Engineer: How does a nanobody grip a surface where acidic side chains surround a few hydrophobic ones, beside a glycine loop that offers little but backbone? That is the problem at this site on nucleoid-associated protein CA_C0126.

The target sequence is: MAKGGFPGMGGGNMNNLIKQAQKFQKQMEDMQKEIENKEFTATVGGGAVSATVSGKKEITEIKIKPEVVDPDDVEMLQDLILSACNEALKKAEEETSGEMKKLTGGLNIPGL

The starting nanobody is: QVQLVESGGGLVQAGASLRLSCAASGSILSSRYNVFGWYRQAPGKQRELVAAIYSGSRFTNYADSVKGRFTISRDRAKNMVYLQMNSLKPEDTAVYYCNFERFGSGITYESWGQGTQVTVSS

Predicted starting complex, target first:
């Protein structure tokens, strides 16, 4: 079995193209990691409830002021929490979408 | 839709008092829970919560920097929200905004007034 395989697989121009593709792939992986590790916080109800989500769109923290916890009105608390989570998710989508568009829109690659 | 008009701002000396008023008009129906708030923004700073009051409960919230000096209240019959500001400090200088927030099953409606300037001189 011949070492090196087919011509052109080990050529200098092909090695440079592979290195450039590997560098681009690593840049995209690093960017995705940075986006995924970002946190986005929204507060609702005049400071009563806040929610934090990650760039992975996972809810990582909910803070509730004890004064809004009323056993006789659980619906209010539910609505506060729902609103905070949805606002944080919306913020995460808007901001991560903007960063991806800024980076990929500058390349303007047809078909991608 | 909810429209908010602030009034009562002005120039005062440190240690003085002011009362801000916010007239709310429009449809405040359909939501169980409404929050009126006062926010402020000083030049070069981010807008920050000052005080909030709930329509469906007695809960009020205050920023630490104003607690004990400011009191939020409302007149439900007149659809007015008030901010009584006592012992004013130069650090309280800002544009004060009235805010209305309606929250429910993942839907938040929000409206802002045009703002009223409060200037506290030393």
């Amino acid at each position: 079995m011949a070492k090196g395989g087919f011509p052109g697989m080990g050529g200098g121009n092909m090695n440079n193209l592979i290195k450039q593709a590997q560098k681009f792939q690593k840049q995209m992986e690093d960017m995705q990691k940075e986006i995924e590790n970002k946190e986005f916080t929204a507060t609702v109800g005049g400071g009563a409830v806040s929610a934090t989500v990650s760039g992975k769109k996972e809810i990582t923290e909910i803070k509730i002021k004890p004064e809004v916890v009323d056993p006789d009105d659980v619906e209010m608390l539910q609505d506060l929490i729902l609103s905070a989570c949805n606002e944080a998710l919306k913020k995460a989508e808007e901001e991560t979408s903007g960063e991806m568009k800024k980076l990929t829109g500058g390349l303007n690659i047809p078909g991608l | 839709q909810v429209q908010l008009v602030e009034s009562g701002g002005g120039l005062v000396q440190a240690g003085a008092s002011l009362r801000l008023s916010c007239a709310a008009s429009g449809s405040i129906l359909s939501s169980r829970y409404n929050v009126f708030g006062w926010y402020r923004q000083a030049p070069g700073k981010q807008r920050e919560l000052v005080a909030a009051i709930y329509s469906g409960s007695r809960f009020t919230n205050y920023a630490d920097s104003v607690k004990g000096r400011f009191t939020i209240s409302r007149d439900r019959a007149k659809n007015m929200v008030y901010l009584q500001m006592n012992s004013l400090k130069p650090e309280d200088t800002a544009v004060y905004y009235c805010n209305f927030e309606r929250f429910g099953s993942g839907i938040t409606y929000e409206s802002w007034g045009q703002g009223t300037q409060v200037t506290v001189s030393s």

Analyst: No assay stands behind these answers: every structure and every effect on binding is predicted. Numbering runs sequentially along each chain, with no antibody scheme. At the start, the binder's CDR1 lies near the target's D73, E75 and M76, while CDR2 faces the G45 to G47 loop and the helical E67 and V68. CDR3 reaches the helix carrying D79, L80 and S83. Each mutant is built on the current lead and compared with it.

Engineer: If the binder carried F103I and G104A in CDR3, would its predicted binding get stronger?

Analyst: No, it is predicted to weaken. The binder's F103 rests against the target's M76, D79 and L80, and the G104 backbone hydrogen-bonds to S83. The mutant has no reliable placement. Losing the ring or stiffening the loop could be responsible, but the pair cannot tell us which.

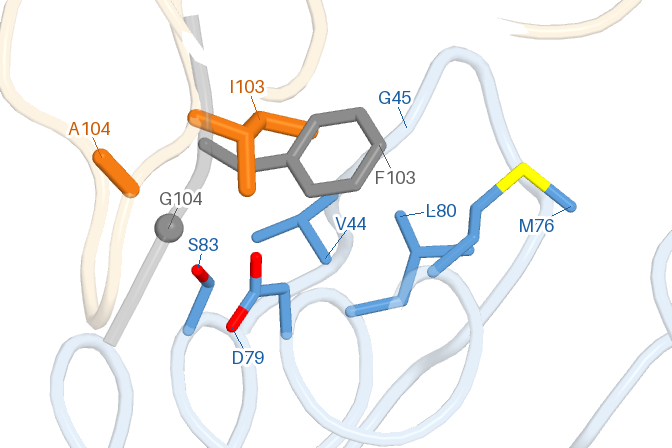
F103I and G104A near the target's M76, D79, L80 and S83, with old side chains gray, new ones orange and target residues blue. Here and below, any dashes link polar atoms that lie close in one sampled model; the text follows the consensus of the predictions, so the two can differ.

Engineer: Does S57V in CDR2 make the binder stickier in the model?

Analyst: No, it is predicted to be about equally sticky. Serine grazes the target's M76 and valine sits against it, while the binder's Y33 trades its hydrogen bond to the M76 backbone for one to D79. The extra hydrophobic contact brings no evident benefit, so serine stays.

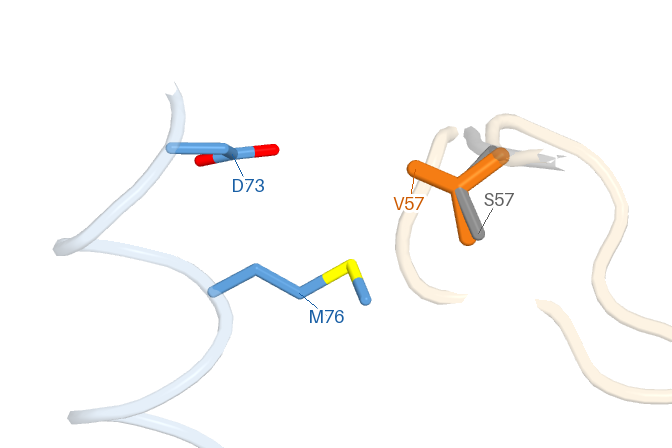
S57V with the target's D73 and M76.

Engineer: Is predicted binding worse or better with Y33F in CDR1?

Analyst: Worse. Tyrosine lies against the target's D73 and M76, hydrogen-bonding to D73 and the M76 backbone. Phenylalanine removes only the hydroxyl, yet the modelled complex becomes uncertain. That suggests a ring alone is insufficient at this acidic edge.

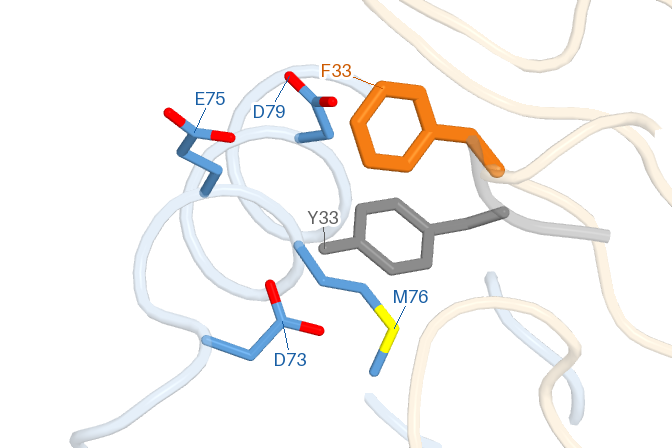
Y33F among the target's D73, E75, M76 and D79.

Engineer: Does F103I by itself make a better predicted binder?

Analyst: No, a worse one, again without a dependable fit. So this replacement is harmful even with G104 intact. Isoleucine is hydrophobic too, but its shorter, branched shape probably cannot span the target's M76, D79 and L80 as the flat ring does.

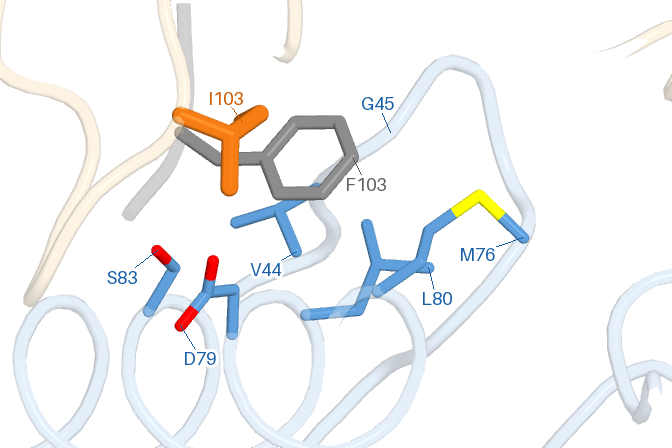
F103I with the target's V44, M76, D79 and L80.

Engineer: I'm weighing an order for Y33V. Is it expected to bind better or worse than the current lead?

Analyst: Worse; predicted binding drops. Valine has neither tyrosine's reach toward the target's D73 and M76 nor its hydroxyl, and the model finds no convincing arrangement. As with phenylalanine, a purely hydrophobic side chain seems inadequate here.

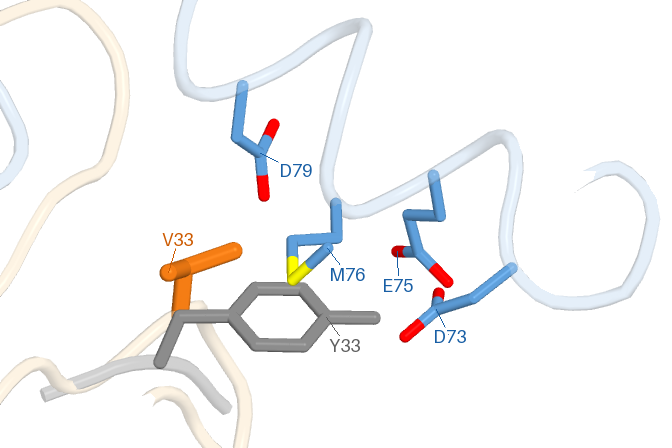
Y33V beside the target's D73, E75, M76 and D79.

Engineer: With S57F in CDR2 and G106S in CDR3, would modelled binding strengthen?

Analyst: No, it would weaken. The binder's S57 only brushes the target's M76, as G106 does S83, and the mutant cannot be placed with confidence. A ring may crowd a spot that tolerates valine, or serine may restrict the loop; the two effects are not separated.

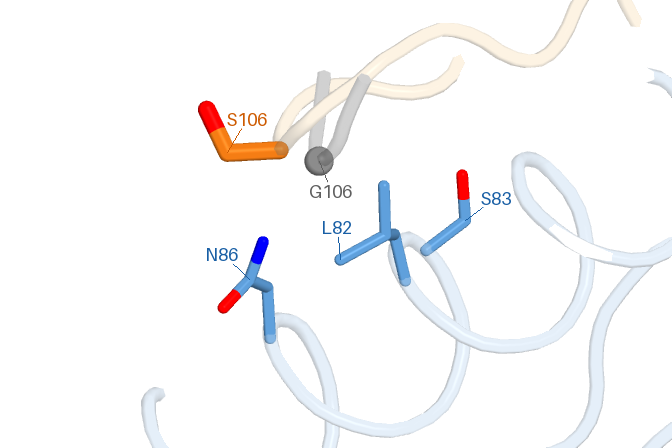
G106S near the target's L82, S83 and N86.

Engineer: Is the binder predicted to be stickier with S105N in CDR3?

Analyst: No, about equally sticky. Both side chains merely skim the target's L82, so the amide apparently finds nothing useful. The binder's Y33 again switches its hydrogen bond from the M76 backbone to D79. The starting design remains the current lead.

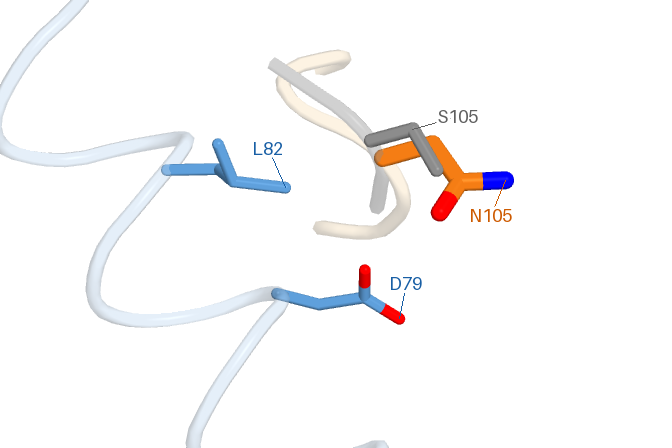
S105N with the target's D79 and L82.

Engineer: Does the prediction come out worse or better with I107R in CDR3?

Analyst: Better. Isoleucine hardly meets the target's S83, whereas the arginine's backbone hydrogen-bonds to it. The binder's E101 also gains a bond to the G46 backbone, and T108 gains one to E87. Arginine forms no salt bridge, so the benefit may come from a reseated loop or a general attraction to the acidic surface. I107R enters the current lead.

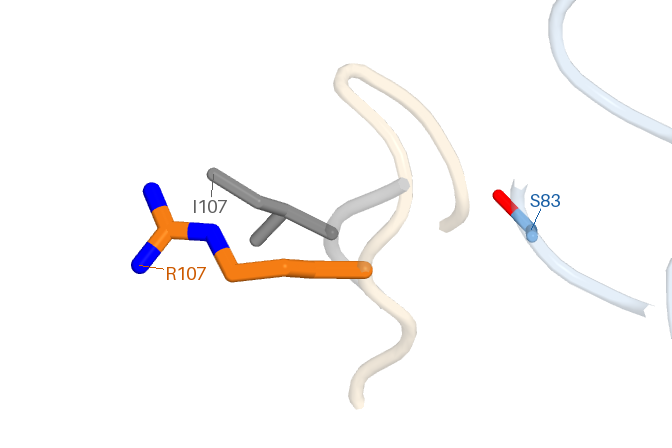
I107R beside the target's S83.

Engineer: Do F59L in CDR2 and R107Q in CDR3 make a better binder in the model?

Analyst: No, a worse one. Position 59 shifts from the target's E67 and V68 to V68 and D70, and glutamine loses the backbone bond to S83. The binder's Y33 gains a bond to D73, but R32 loses its salt bridge there, and A52 and N61 lose contacts with G46. Either replacement could be responsible.

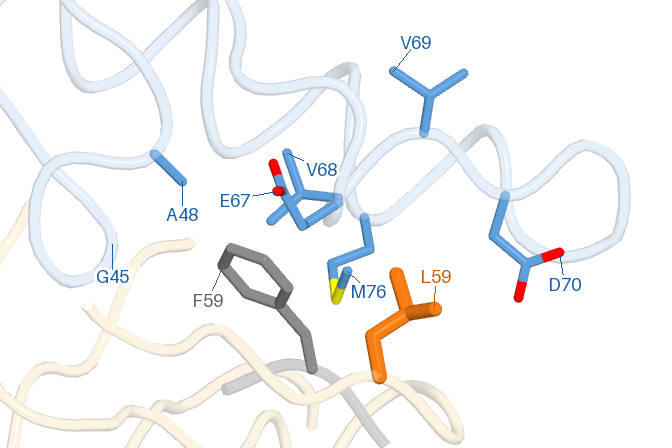
F59L with the target's A48, E67, V68 and D70.

Engineer: Suppose I order F59L alone. Should I expect better or worse binding than the current lead?

Analyst: Worse; modelled binding falls even with R107 retained. Leucine again leaves the target's E67 for D70 while keeping V68. The binder's A52 and N61 again lose their G46 contacts, and N61 no longer leans against K65. I infer that the phenylalanine helps position CDR2 against the glycine loop.

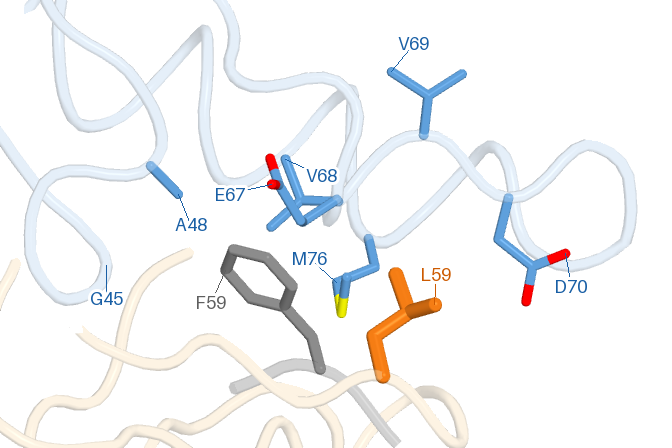
F59L near the target's G45, E67, V68 and D70.

Engineer: If it carried R32N in CDR1 and G106S in CDR3, would predicted binding get stronger?

Analyst: No, it would stay about the same. In the current lead, R32 forms a salt bridge with the target's D73 and touches M76, while the G106 backbone bonds to N86. The mutant gives these up, but the binder's Y33 picks up D73 and E75, which may compensate. Neither replacement is kept.

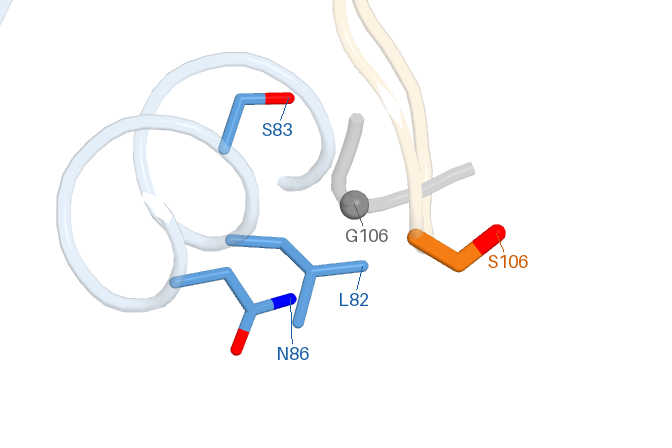
G106S alongside the target's L82, S83 and N86.

Engineer: Does A52M in CDR2 make the modelled binder stickier?

Analyst: No, it is predicted to be far less sticky. Alanine's methyl sits directly against the target's G46, and with methionine no credible complex emerges. Glycine allows a very close approach, so there is probably no room for a long side chain.

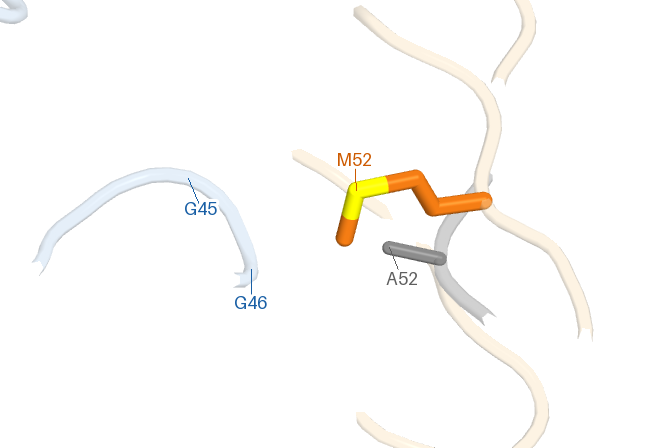
A52M facing the target's G45 and G46.

Engineer: Is computed binding worse or better with V35T in CDR1?

Analyst: Far worse. Valine nestles against the target's G45, and the threonine mutant has no trustworthy fit. They are nearly the same size, which points to polarity: a hydroxyl replacing a methyl may be buried without a partner.

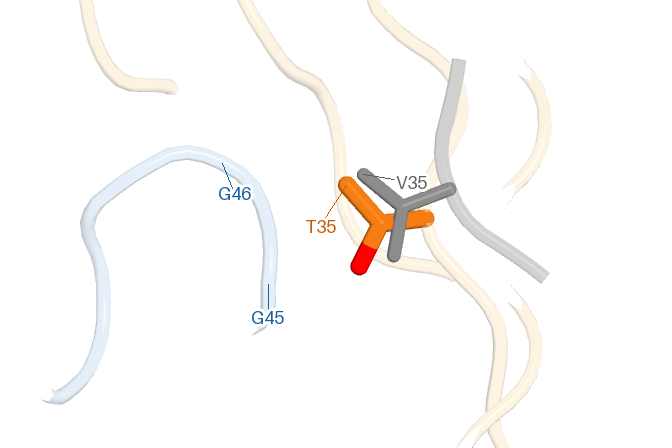
V35T facing the target's G45 and G46.

Engineer: Does R32K make it a better binder, by prediction?

Analyst: No, a worse one. Lysine moves the salt bridge from the target's D73 to E75 and loses M76, while the binder's Y33 gains D73 and E75. Keeping the charge is evidently not enough. Since R32N is tolerated alongside G106S, the contacts don't fully explain this drop.

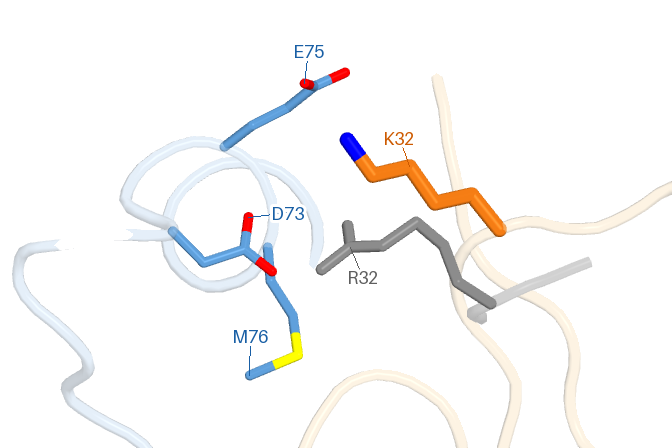
R32K with the target's D73, E75 and M76.

Engineer: I'm considering ordering R58S, in CDR2. Is it predicted to bind better or worse than the current lead?

Analyst: Better; predicted binding improves. Neither arginine nor serine makes lasting contact with the target, so the contacts offer no explanation. An effect on the loop's shape is possible. R58S joins I107R in the current lead.

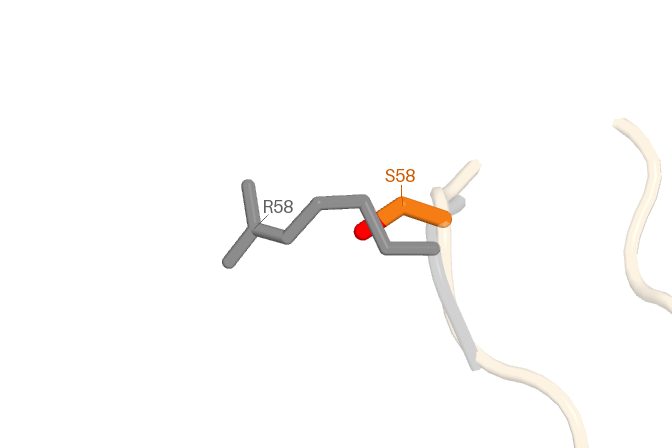
R58S, with no target residue close enough to be drawn.

Engineer: Would F59L together with T108V in CDR3 strengthen predicted binding?

Analyst: No, it would weaken greatly. Leucine repeats its shift toward the target's D70, and the binder's A52 and N61 again lose G46. Valine keeps threonine's contact with V44 and E87 and adds S83, but the side-chain and backbone hydrogen bonds to E87 both vanish. The drop exceeds that of F59L alone on an earlier lead, suggesting those bonds matter, though T108V is never isolated.

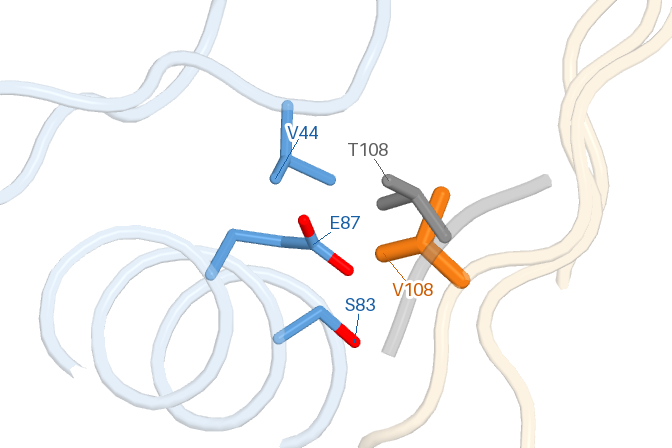
T108V among the target's V44, S83 and E87.

Engineer: Do Y54L and S55D in CDR2 make the binder stickier in the prediction?

Analyst: Yes, it is predicted to be stickier. Tyrosine touches the target's G45, V68 and M76 and bonds to the G45 backbone; leucine keeps only M76. Position 55 makes no persistent contact either way. The binder's F59 gains A48 and K65, and F103 trades M76 for V44, while framework L49 leaves G46. Perhaps the smaller side chain lets the rings settle, but neither replacement can take sole credit. Both enter the current lead.

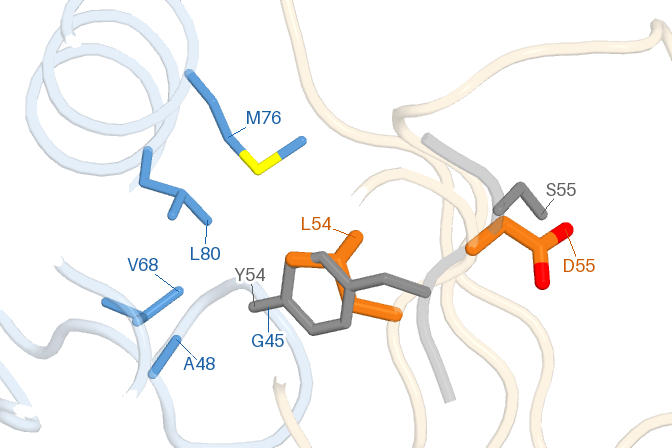
Y54L and S55D with the target's G45, V68, M76 and L80.

Engineer: Is predicted binding worse or better with Y33R?

Analyst: Worse. Tyrosine now lies against the target's M76 and D79 and hydrogen-bonds to D79. Arginine keeps both neighbors and makes a salt bridge with D79, although the binder's S57 loses M76. Alongside phenylalanine and valine, this suggests the position prefers a rigid ring and a hydroxyl together.

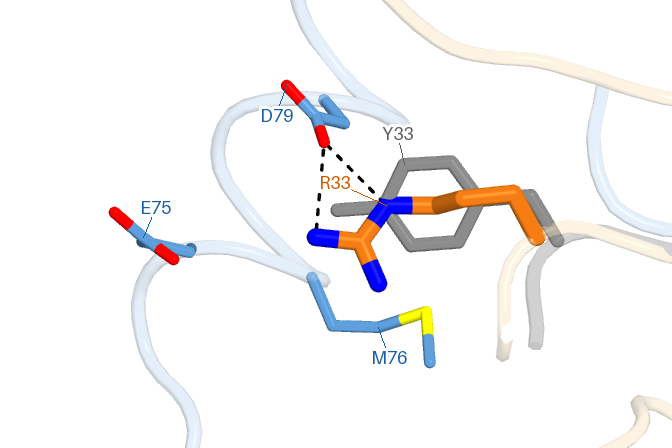
Y33R with the target's E75, M76 and D79.

Engineer: Which design comes out best overall?

Analyst: The one carrying Y54L, S55D, R58S and I107R. It is predicted to bind far better than the start, with moderate confidence in its modelled interface.

Its sequence is: QVQLVESGGGLVQAGASLRLSCAASGSILSSRYNVFGWYRQAPGKQRELVAAILDGSSFTNYADSVKGRFTISRDRAKNMVYLQMNSLKPEDTAVYYCNFERFGSGRTYESWGQGTQVTVSS

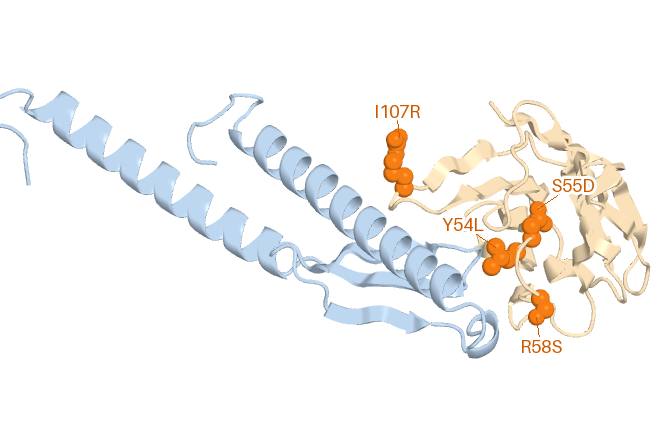
The final complex, with the target pale blue, the binder pale orange and side chains that differ from the start as orange spheres.

Engineer: So what does this target want from a binder?

Analyst: The predictions favor small, nonpolar side chains against the glycine loop: the binder's V35 at the target's G45 and A52 at G46. The binder's N61 and E101 add hydrogen bonds to that loop's backbone. Aromatic rings are favored on either side, with F59 over the target's A48, K65, E67 and V68, and F103 over V44, D79 and L80.

Along the acidic helix, the model favors the binder's Y33 at the target's M76 and D79, and probably T108 at E87. The backbones of the binder's G104 and G106 bond to S83 and N86. Arginine is favored over isoleucine at 107, although its S83 bond is absent from the final model. Leucine at 54 with aspartate at 55 is favored as a pair, as is serine at 58 on its own.

The predictions argue against bulk at 52, polarity at 35, and trading the rings at 59 or 103 for branched chains. They also warn against assuming that an acidic target rewards any positive charge: R32K and Y33R both form salt bridges, and both are predicted to weaken binding.